# Fitting a minibinder to a TIGR03067 domain

A tyrosine on a loop marks this site on the target, a TIGR03067 domain-containing protein from the PVC group. Methionines, prolines and a phenylalanine supply much of the remaining nonpolar surface.

Target sequence: MTTIRNASLIGLAALAISMARAADNQAVKKDMAQLQGEWSMVSGSADGYAMPDAMLKNSKRVCKEDETTVTVGGQLFMKAKFVLDPSKKPKTIDYQMIDGPTKGKKQLGIYELAGDTVKFCFGSPGADRPSAFTNSPGDGRTLSLWKRAKKPESAQK

Starting minibinder, 66 residues: NDDEEEEVKAIISALIWMLMRPYSPPEELRYFLEKLREIAERLGDEELEEIVEELEELIDEREKKQ

A model of the two together, with the target as the first chain:
């Protein structure tokens, strides 16, 4: 049996690898750009307990570069550096908490961008990543749905 | 003012919501309690200070049981 490789096959393999890497980079850049800006909370729950309206109406998220900040009633709820992997199903998001009551901890989640909305589901710090956008009593998972409040400055033009 | 009143309601609502959940970490509860206390002291609002003390008692009781 002949296993001879020629320069044409090696060249095609290198091109295919380069195209796959470029496509992955573009997916990250696209979702990073889409997340930029200000978001208002539409609904949320943790451990199967729904967030009350007063909390929802006064919960804001601001994403700038690789940082996301959530405030409740004008008070810092959490701030994290985040990393996306849109090649996963569901798409994954990792938090490194840099401010707030959970500073220093890591949190693993999933996300879904659709039009002017984004949905998140996170496990508690140190817990396994959720595999679906659900939670149940006592599971430590937080499910939230956000709508765009203000597009980033570059996207408005 | 109305915006500040809505923000206070949001913080109180978040604290109550966290208290209703089984296993909310005490450090998160106390973090928001301290934010509410700071607001109450800045405003000189005695009724809000009383709410802060009542919430603190609930958090303390929660920790003893869980």
């Amino acid at each position: 049996m002949t296993t001879i490789r020629n320069a044409s096959l090696i060249g095609l393999a290198a091109l295919a690898i380069s195209m796959a890497r470029a496509a992955d980079n573009q997916a990250v850049k696209k979702d990073m750009a889409q997340l930029q800006g200000e978001w208002s909370m539409v609904s949320g729950s943790a451990d199967g307990y729904a967030m009350p309206d007063a909390m929802l109406k006064n919960s804001k998220r601001v994403c700038k570069e690789d940082e996301t900040t959530v405030t409740v009633g004008g008070q810092l709820f959490m701030k994290a550096k985040f990393v996306l992997d849109p090649s996963k199903k569901p798409k994954t998001i990792d938090y490194q908490m840099i401010d707030g009551p959970t500073k220093g901890k890591k949190q693993l989640g999933i996300y879904e961008l659709a039009g002017d909305t984004v949905k998140f589901c996170f496990g508690s710090p140190g817990a396994d990543r959720p595999s679906a956008f659900t939670n149940s009593p006592g599971d430590g998972r937080t499910l939230s749905l956000w709508k765009r409040a203000k597009k980033p400055e570059s996207a408005q033009k | 003012n109305d915006d500040e009143e809505e923000e206070v309601k949001a913080i109180i609502s978040a604290l109550i919501w966290m208290l209703m959940r089984p296993y909310s970490p005490p450090e998160e509860l106390r973090y928001f309690l301290e934010k509410l206390r700071e607001i109450a002291e800045r405003l000189g609002d005695e009724e809000l200070e009383e709410i802060v003390e009542e919430l603190e008692e609930l958090i303390d009781e929660r920790e003893k049981k869980q």

The binder's first helix lays Trp17 against the target's Ala46, Tyr49, Met51, Pro52 and Met55. Its second helix meets the target's Val72, Gln75, Phe77 and Pro101. All structures and binding changes here are computed predictions, not measurements. Each trial alters the working design, the best so far.

## Trial 1: A10M

Problem: Up, down or flat: where does A10M send binding?

Solution: Far down, in the prediction. The binder's Ala10, on the first helix, rests against the target's Asn58, and with methionine no reliable bound arrangement emerges. The longer side chain probably lacks room. Alanine stays.

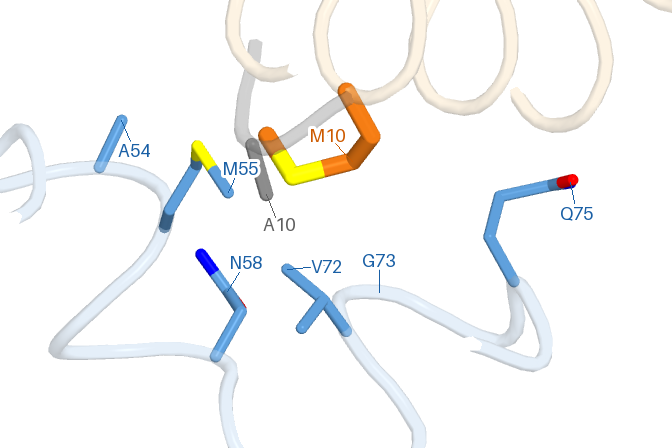
A10M, with the old side chain gray, the new one orange, and target residues including Met55, Asn58 and Val72 blue. Here and below, any dashes link polar atoms that lie close in one sampled model; the discussion ignores those that don't recur across predictions.

## Trial 2: E7N and S13A

Problem: Do E7N and S13A enhance binding?

Solution: Yes, predicted binding improves. Both first-helix positions keep their target partners, Gly73 for position 7 and Pro52 for position 13. Alanine may suit the nonpolar proline ring better than serine does, but neither swap is tested alone. Both enter the working design.

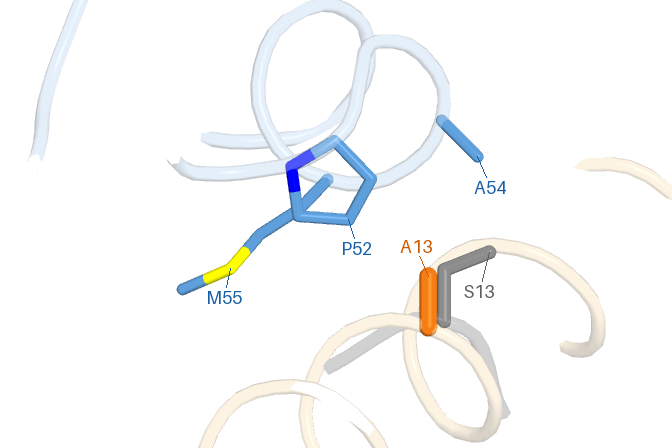
S13A beside the target's Pro52, Ala54 and Med55.

## Trial 3: E28R

Problem: Before E28R goes on the order sheet, does it hurt binding?

Solution: No, it is predicted to help. On the binder's second helix, Glu28 touches the target's Pro101 and Thr102. Arginine keeps Pro101, lies against target Phe77 and hydrogen bonds to its backbone. Its reach and ability to donate hydrogen bonds plausibly outweigh the loss of the bond from binder Tyr31 to the backbone of target Leu76. We keep E28R.

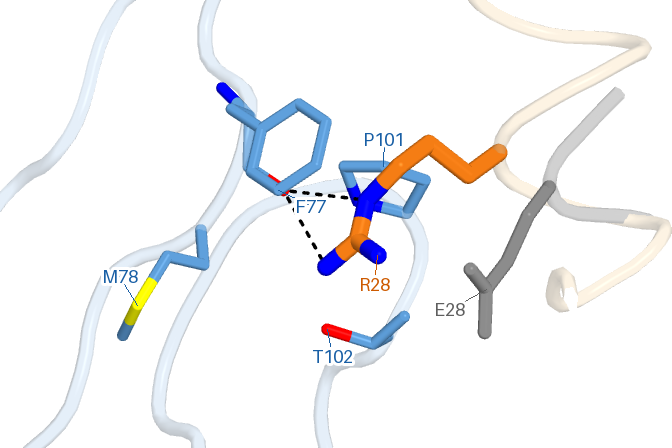
E28R with the target's Phe77, Met78, Pro101 and Thr102.

## Trial 4: R21F, Y23K, D60E and K64R

Problem: Consider R21F, Y23K, D60E and K64R. Do they raise, lower or preserve binding?

Solution: They raise predicted binding. In the binder's loop, Phe21 gives up arginine's salt bridge to target Asp47 but still covers Ala46, Asp47 and Tyr49. Binder Lys23 retains tyrosine's hydrogen bond to the backbone of target Gly138 while leaving Asp47. Positions 60 and 64, on the third helix, make no lasting target contact. These contacts do not explain the gain, and all four swaps carry forward together.

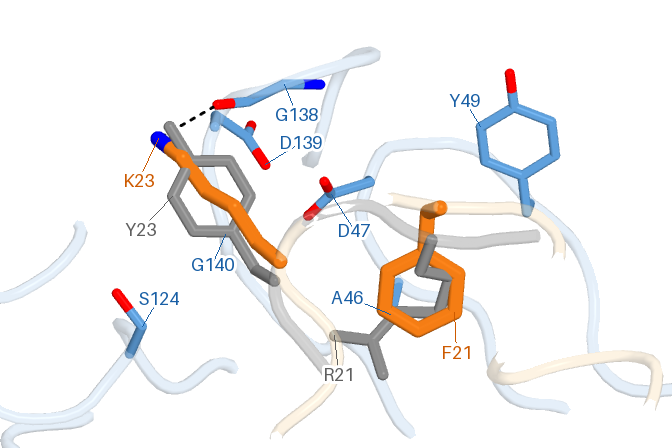
Y23K and R21F among target residues including Ala46, Asp47, Tyr49 and Gly138.

## Trial 5: A14I and Y31N

Problem: If we make A14I and Y31N, do we lose affinity?

Solution: Yes, computed affinity falls. On the first helix, Ala14 touches target Met55, and isoleucine also reaches Val72 and Phe77. Binder Asn31 still meets target Pro101. Isoleucine may crowd the interface, or asparagine may cover the proline less well than a ring does. Neither is kept.

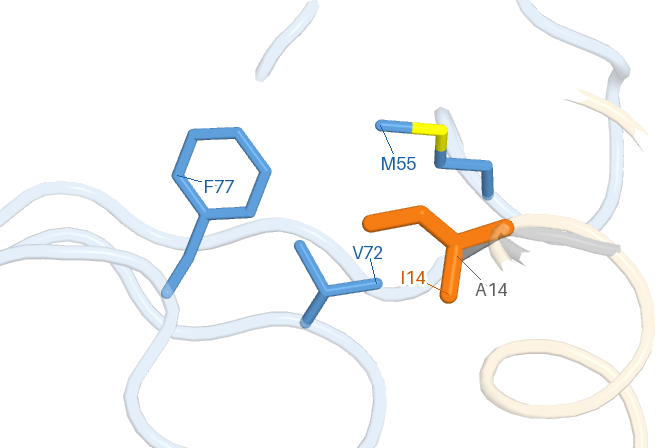
A14I facing the target's Met55, Val72 and Phe77.

## Trial 6: Y31F

Problem: Is binding up, down or flat with Y31F?

Solution: Flat, as modelled. Either ring lies against the target's Pro101, suggesting that the hydroxyl of binder Tyr31 adds little at this stage. The working design keeps tyrosine.

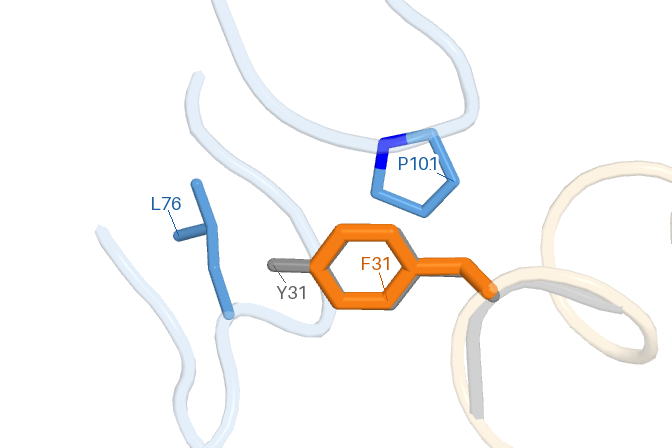
Y31F near the target's Leu76 and Pro101.

## Trial 7: N7I, A10G, Y31L and K35E

Problem: Does combining N7I, A10G, Y31L and K35E enhance binding?

Solution: No, it sharply reduces predicted binding. Binder Gly10 only grazes target Asn58 and its neighbours, although Ile7, Leu31 and Glu35 keep their respective target partners Gly73, Pro101 and Gln75. The salt bridge from binder Glu27 to target Lys105 disappears. Glycine may loosen the first helix, but any of the swaps could contribute. All are dropped.

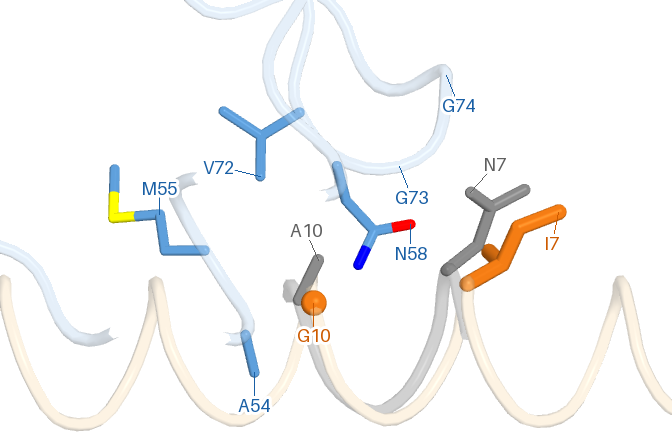
A10G and N7I with target residues including Asn58, Val72 and Gly73.

## Trial 8: N1S, M20L, F21Y and I39K

Problem: Before we order N1S, M20L, F21Y and I39K, do they harm binding?

Solution: No, the prediction is essentially neutral. Binder Tyr21 covers the same target residues as phenylalanine, while Leu20 has less contact with target Tyr49 than methionine has. Binder position 1 stays free of the target, and position 39 only skims its Gln75. These positions seem tolerant, and the working design is unchanged.

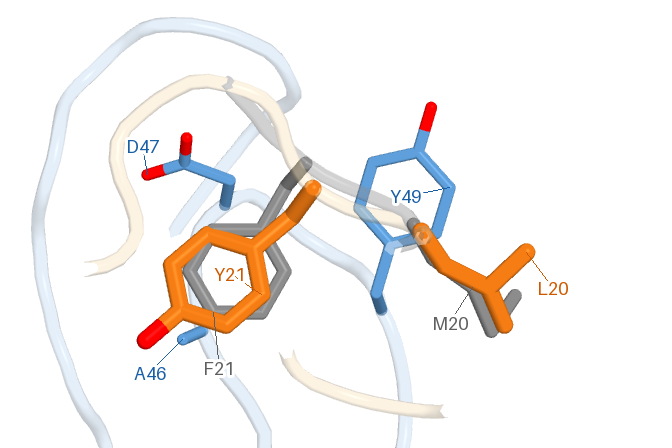
F21Y and M20L beside the target's Ala46, Asp47 and Tyr49.

## Trial 9: I11Q and F32I

Problem: Take I11Q with F32I. Is binding raised, lowered or preserved?

Solution: Predicted binding is greatly lowered. On the first helix, Gln11 keeps isoleucine's contact with target Gln75 and adds a hydrogen bond to the backbone of Gly73. On the second, Ile32 loses phenylalanine's hold on target Val72, Gln75 and Phe77. The missing ring is a likely cause, though a polar residue at 11 may also cost something. We keep neither.

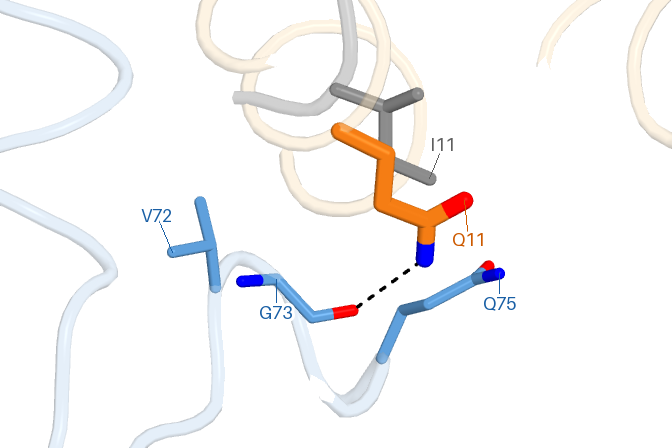
I11Q with the target's Val72, Gly73 and Gln75.

## Trial 10: K9E

Problem: If we make K9E, does affinity drop?

Solution: No, modelled affinity holds. Lysine and glutamate at this first-helix position both merely brush the target's Ala54, which probably explains why reversing the charge matters so little. Lysine remains.

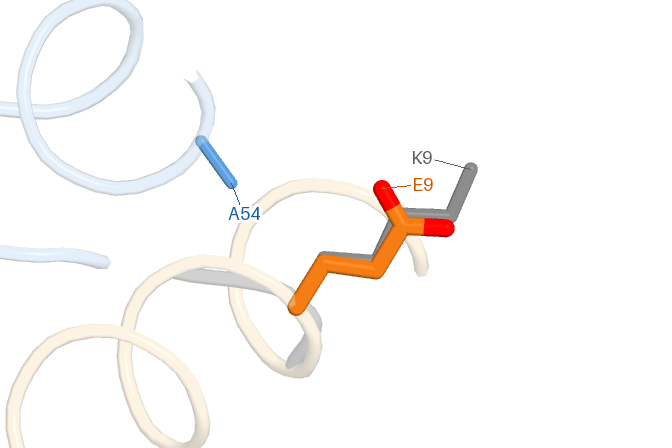
K9E near the target's Ala54.

## Trial 11: F21S

Problem: Up, down or flat: what does F21S do to binding?

Solution: Flat, by prediction. Serine loses the ring's contact with target Tyr49, stays against Asp47 and hydrogen bonds to the backbone of Ala46. A polar bond may compensate for the lost nonpolar surface. The working design retains Phe21.

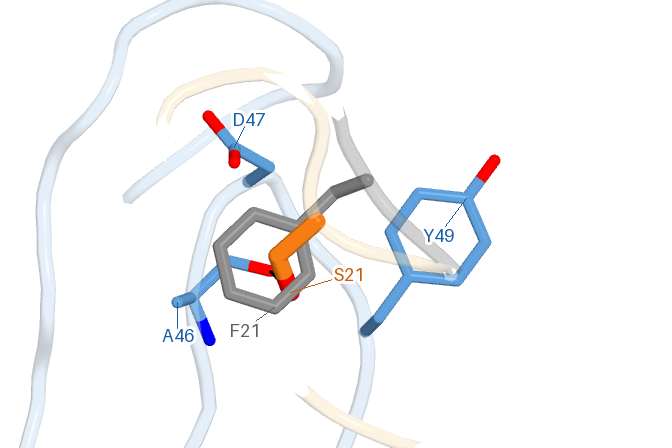
F21S alongside the target's Ala46, Asp47 and Tyr49.

## Trial 12: R28F and Y31F

Problem: Do R28F and Y31F strengthen binding?

Solution: No, computed binding is far weaker. Binder Phe28 still meets target Phe77 and Pro101 but cannot make arginine's hydrogen bond to the Phe77 backbone. Since Y31F alone is neutral, suspicion falls on R28F and that missing bond. The pair is set aside.

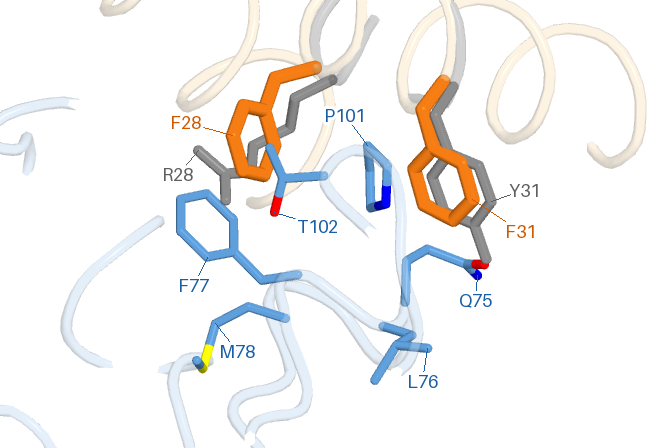
R28F and Y31F among target residues including Leu76, Phe77, Pro101 and Thr102.

## Trial 13: A10N and A14K

Problem: Before A10N and A14K join the order, do they hurt binding?

Solution: Yes, predicted binding suffers badly. The binder's alanines sit against target Asn58 and Met55, and the variant cannot be placed on the target with any certainty. Crowding would fit trials 1 and 5, and lysine also brings a charge toward a nonpolar patch. Both alanines stay.

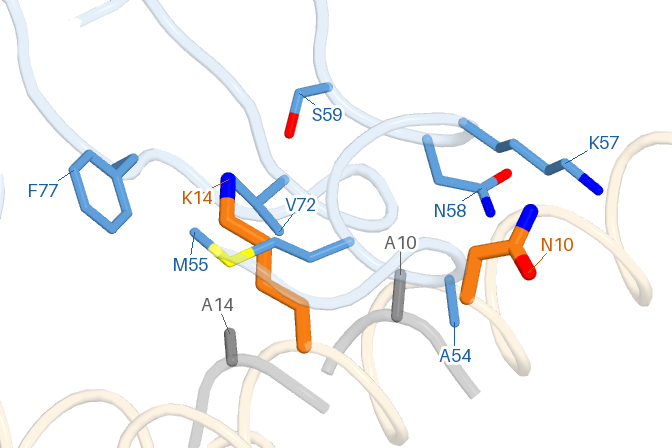
A10N and A14K laid onto the earlier design's pose, with target residues including Met55, Asn58 and Phe77.

## Trial 14: M20R and K35D

Problem: Consider M20R and K35D. Does binding rise, fall or hold?

Solution: It is predicted to fall. Binder position 20, ending the first helix, still touches target Tyr49, and position 35, on the second, still touches target Gln75. The contacts leave the loss unexplained, though aspartate is generally a poor helix former. Neither swap carries forward.

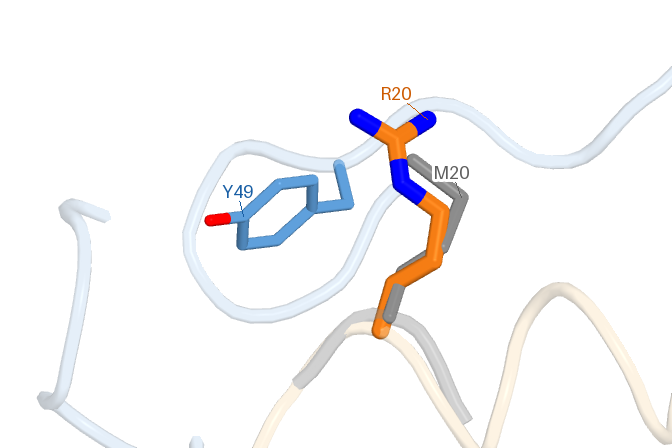
M20R beside the target's Tyr49.

## Trial 15: W17D, M20F, P25Q and R28Y

Problem: If we make W17D, M20F, P25Q and R28Y, do we lose affinity?

Solution: Yes, expected affinity falls steeply. Binder Asp17 keeps target Pro52 and Met55 but loses tryptophan's contacts with Ala46, Tyr49 and Met51, including the hydrogen bond to the Tyr49 backbone. Binder Phe20 leaves Tyr49, Gln25 in the loop only grazes target Thr102, and Tyr28 lacks the bond to target Phe77. Losing the large indole ring probably matters, but its share cannot be separated. All four are discarded.

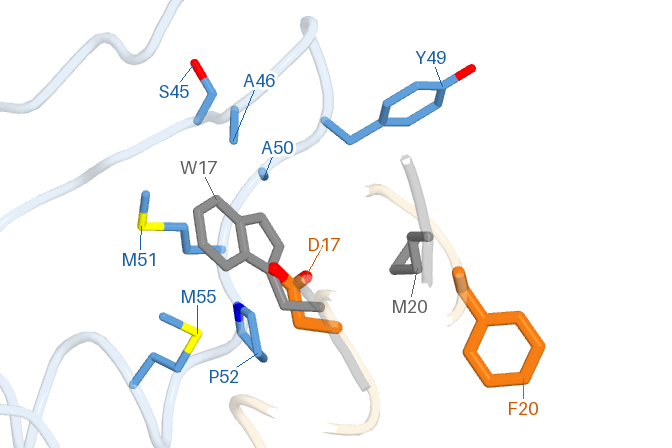
W17D and M20F with target residues including Tyr49, Met51, Pro52 and Met55.

## Trial 16: E6K

Problem: Does E6K leave binding up, down or flat?

Solution: Flat, as computed. Either side chain at this first-helix position makes only glancing contact with target Asn58, so its charge seems unimportant. Glutamate stays.

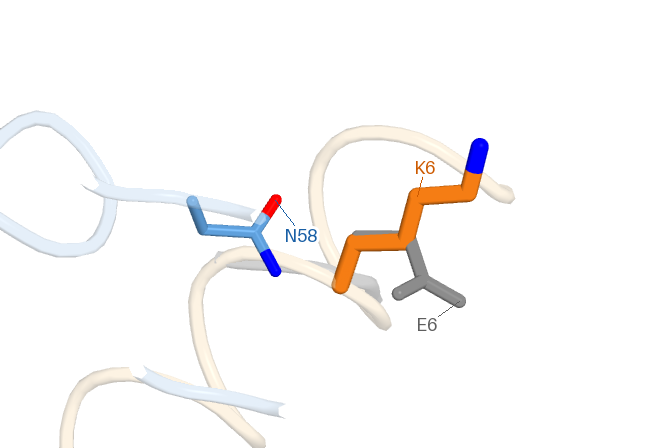
E6K near the target's Asn58.

## Trial 17: K9R, A13M, F21G and K35R

Problem: Do K9R, A13M, F21G and K35R enhance binding?

Solution: No, they reduce predicted binding. Binder Arg9 and Met13 settle against target Ala54, and Arg35 keeps target Gln75. However, binder Gly21 scarcely reaches target Tyr49, and binder Trp17 and Met20 no longer rest against it. A more flexible loop or extra bulk at 13 may shift the fit. The working design stands.

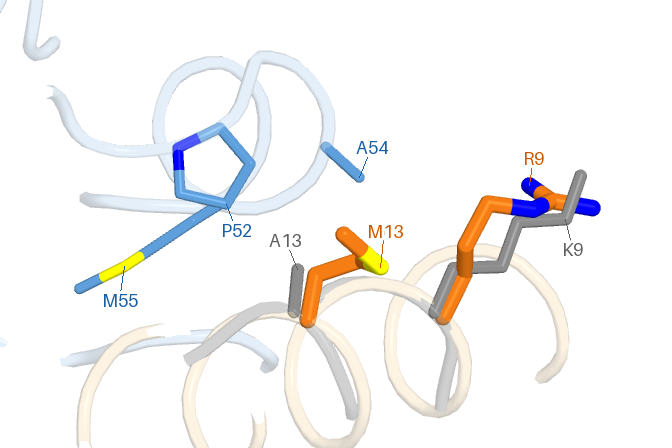
A13M and K9R beside the target's Pro52, Ala54 and Met55.

## What this target wants

The best design overall carries E7N, S13A, R21F, Y23K, E28R, D60E and K64R. It is predicted to bind far better than the start, with a confidently modelled interface.

Final sequence: NDDEEENVKAIIAALIWMLMFPKSPPERLRYFLEKLREIAERLGDEELEEIVEELEELIEERERKQ

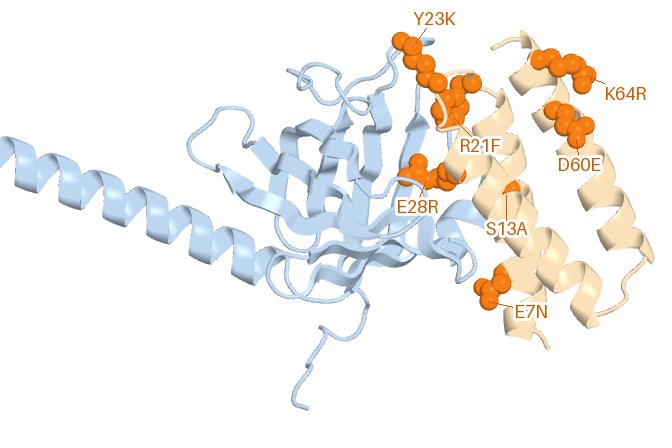
The final complex, with the target pale blue, the binder pale orange and side chains that differ from the start as orange spheres.

The predictions favor large aromatic side chains over the target's nonpolar patches: binder Trp17 across the stretch from Ala46 to Met55, and binder Phe32 against Val72 and Phe77, though each is replaced only alongside other swaps. The clearest single gain is binder Arg28, which donates a hydrogen bond to the backbone of target Phe77. Where the first helix passes target Asn58, Pro52 and Met55, they favor alanine at binder positions 10, 13 and 14.

Around this core, the favored binder keeps a ring at 31 against target Pro101, Lys23 at target Gly138, Glu27 paired with target Lys105, and Ile11 and Lys35 beside target Gln75. Binder positions 6 and 9 accept either charge, and 21 accepts an aromatic ring or serine.

The predictions argue against adding bulk at binder position 10 and, less directly, at 14, against shrinking the rings at 17 and 32, and against trading Arg28 for an aromatic residue. Touching more of the target does not by itself improve predicted binding.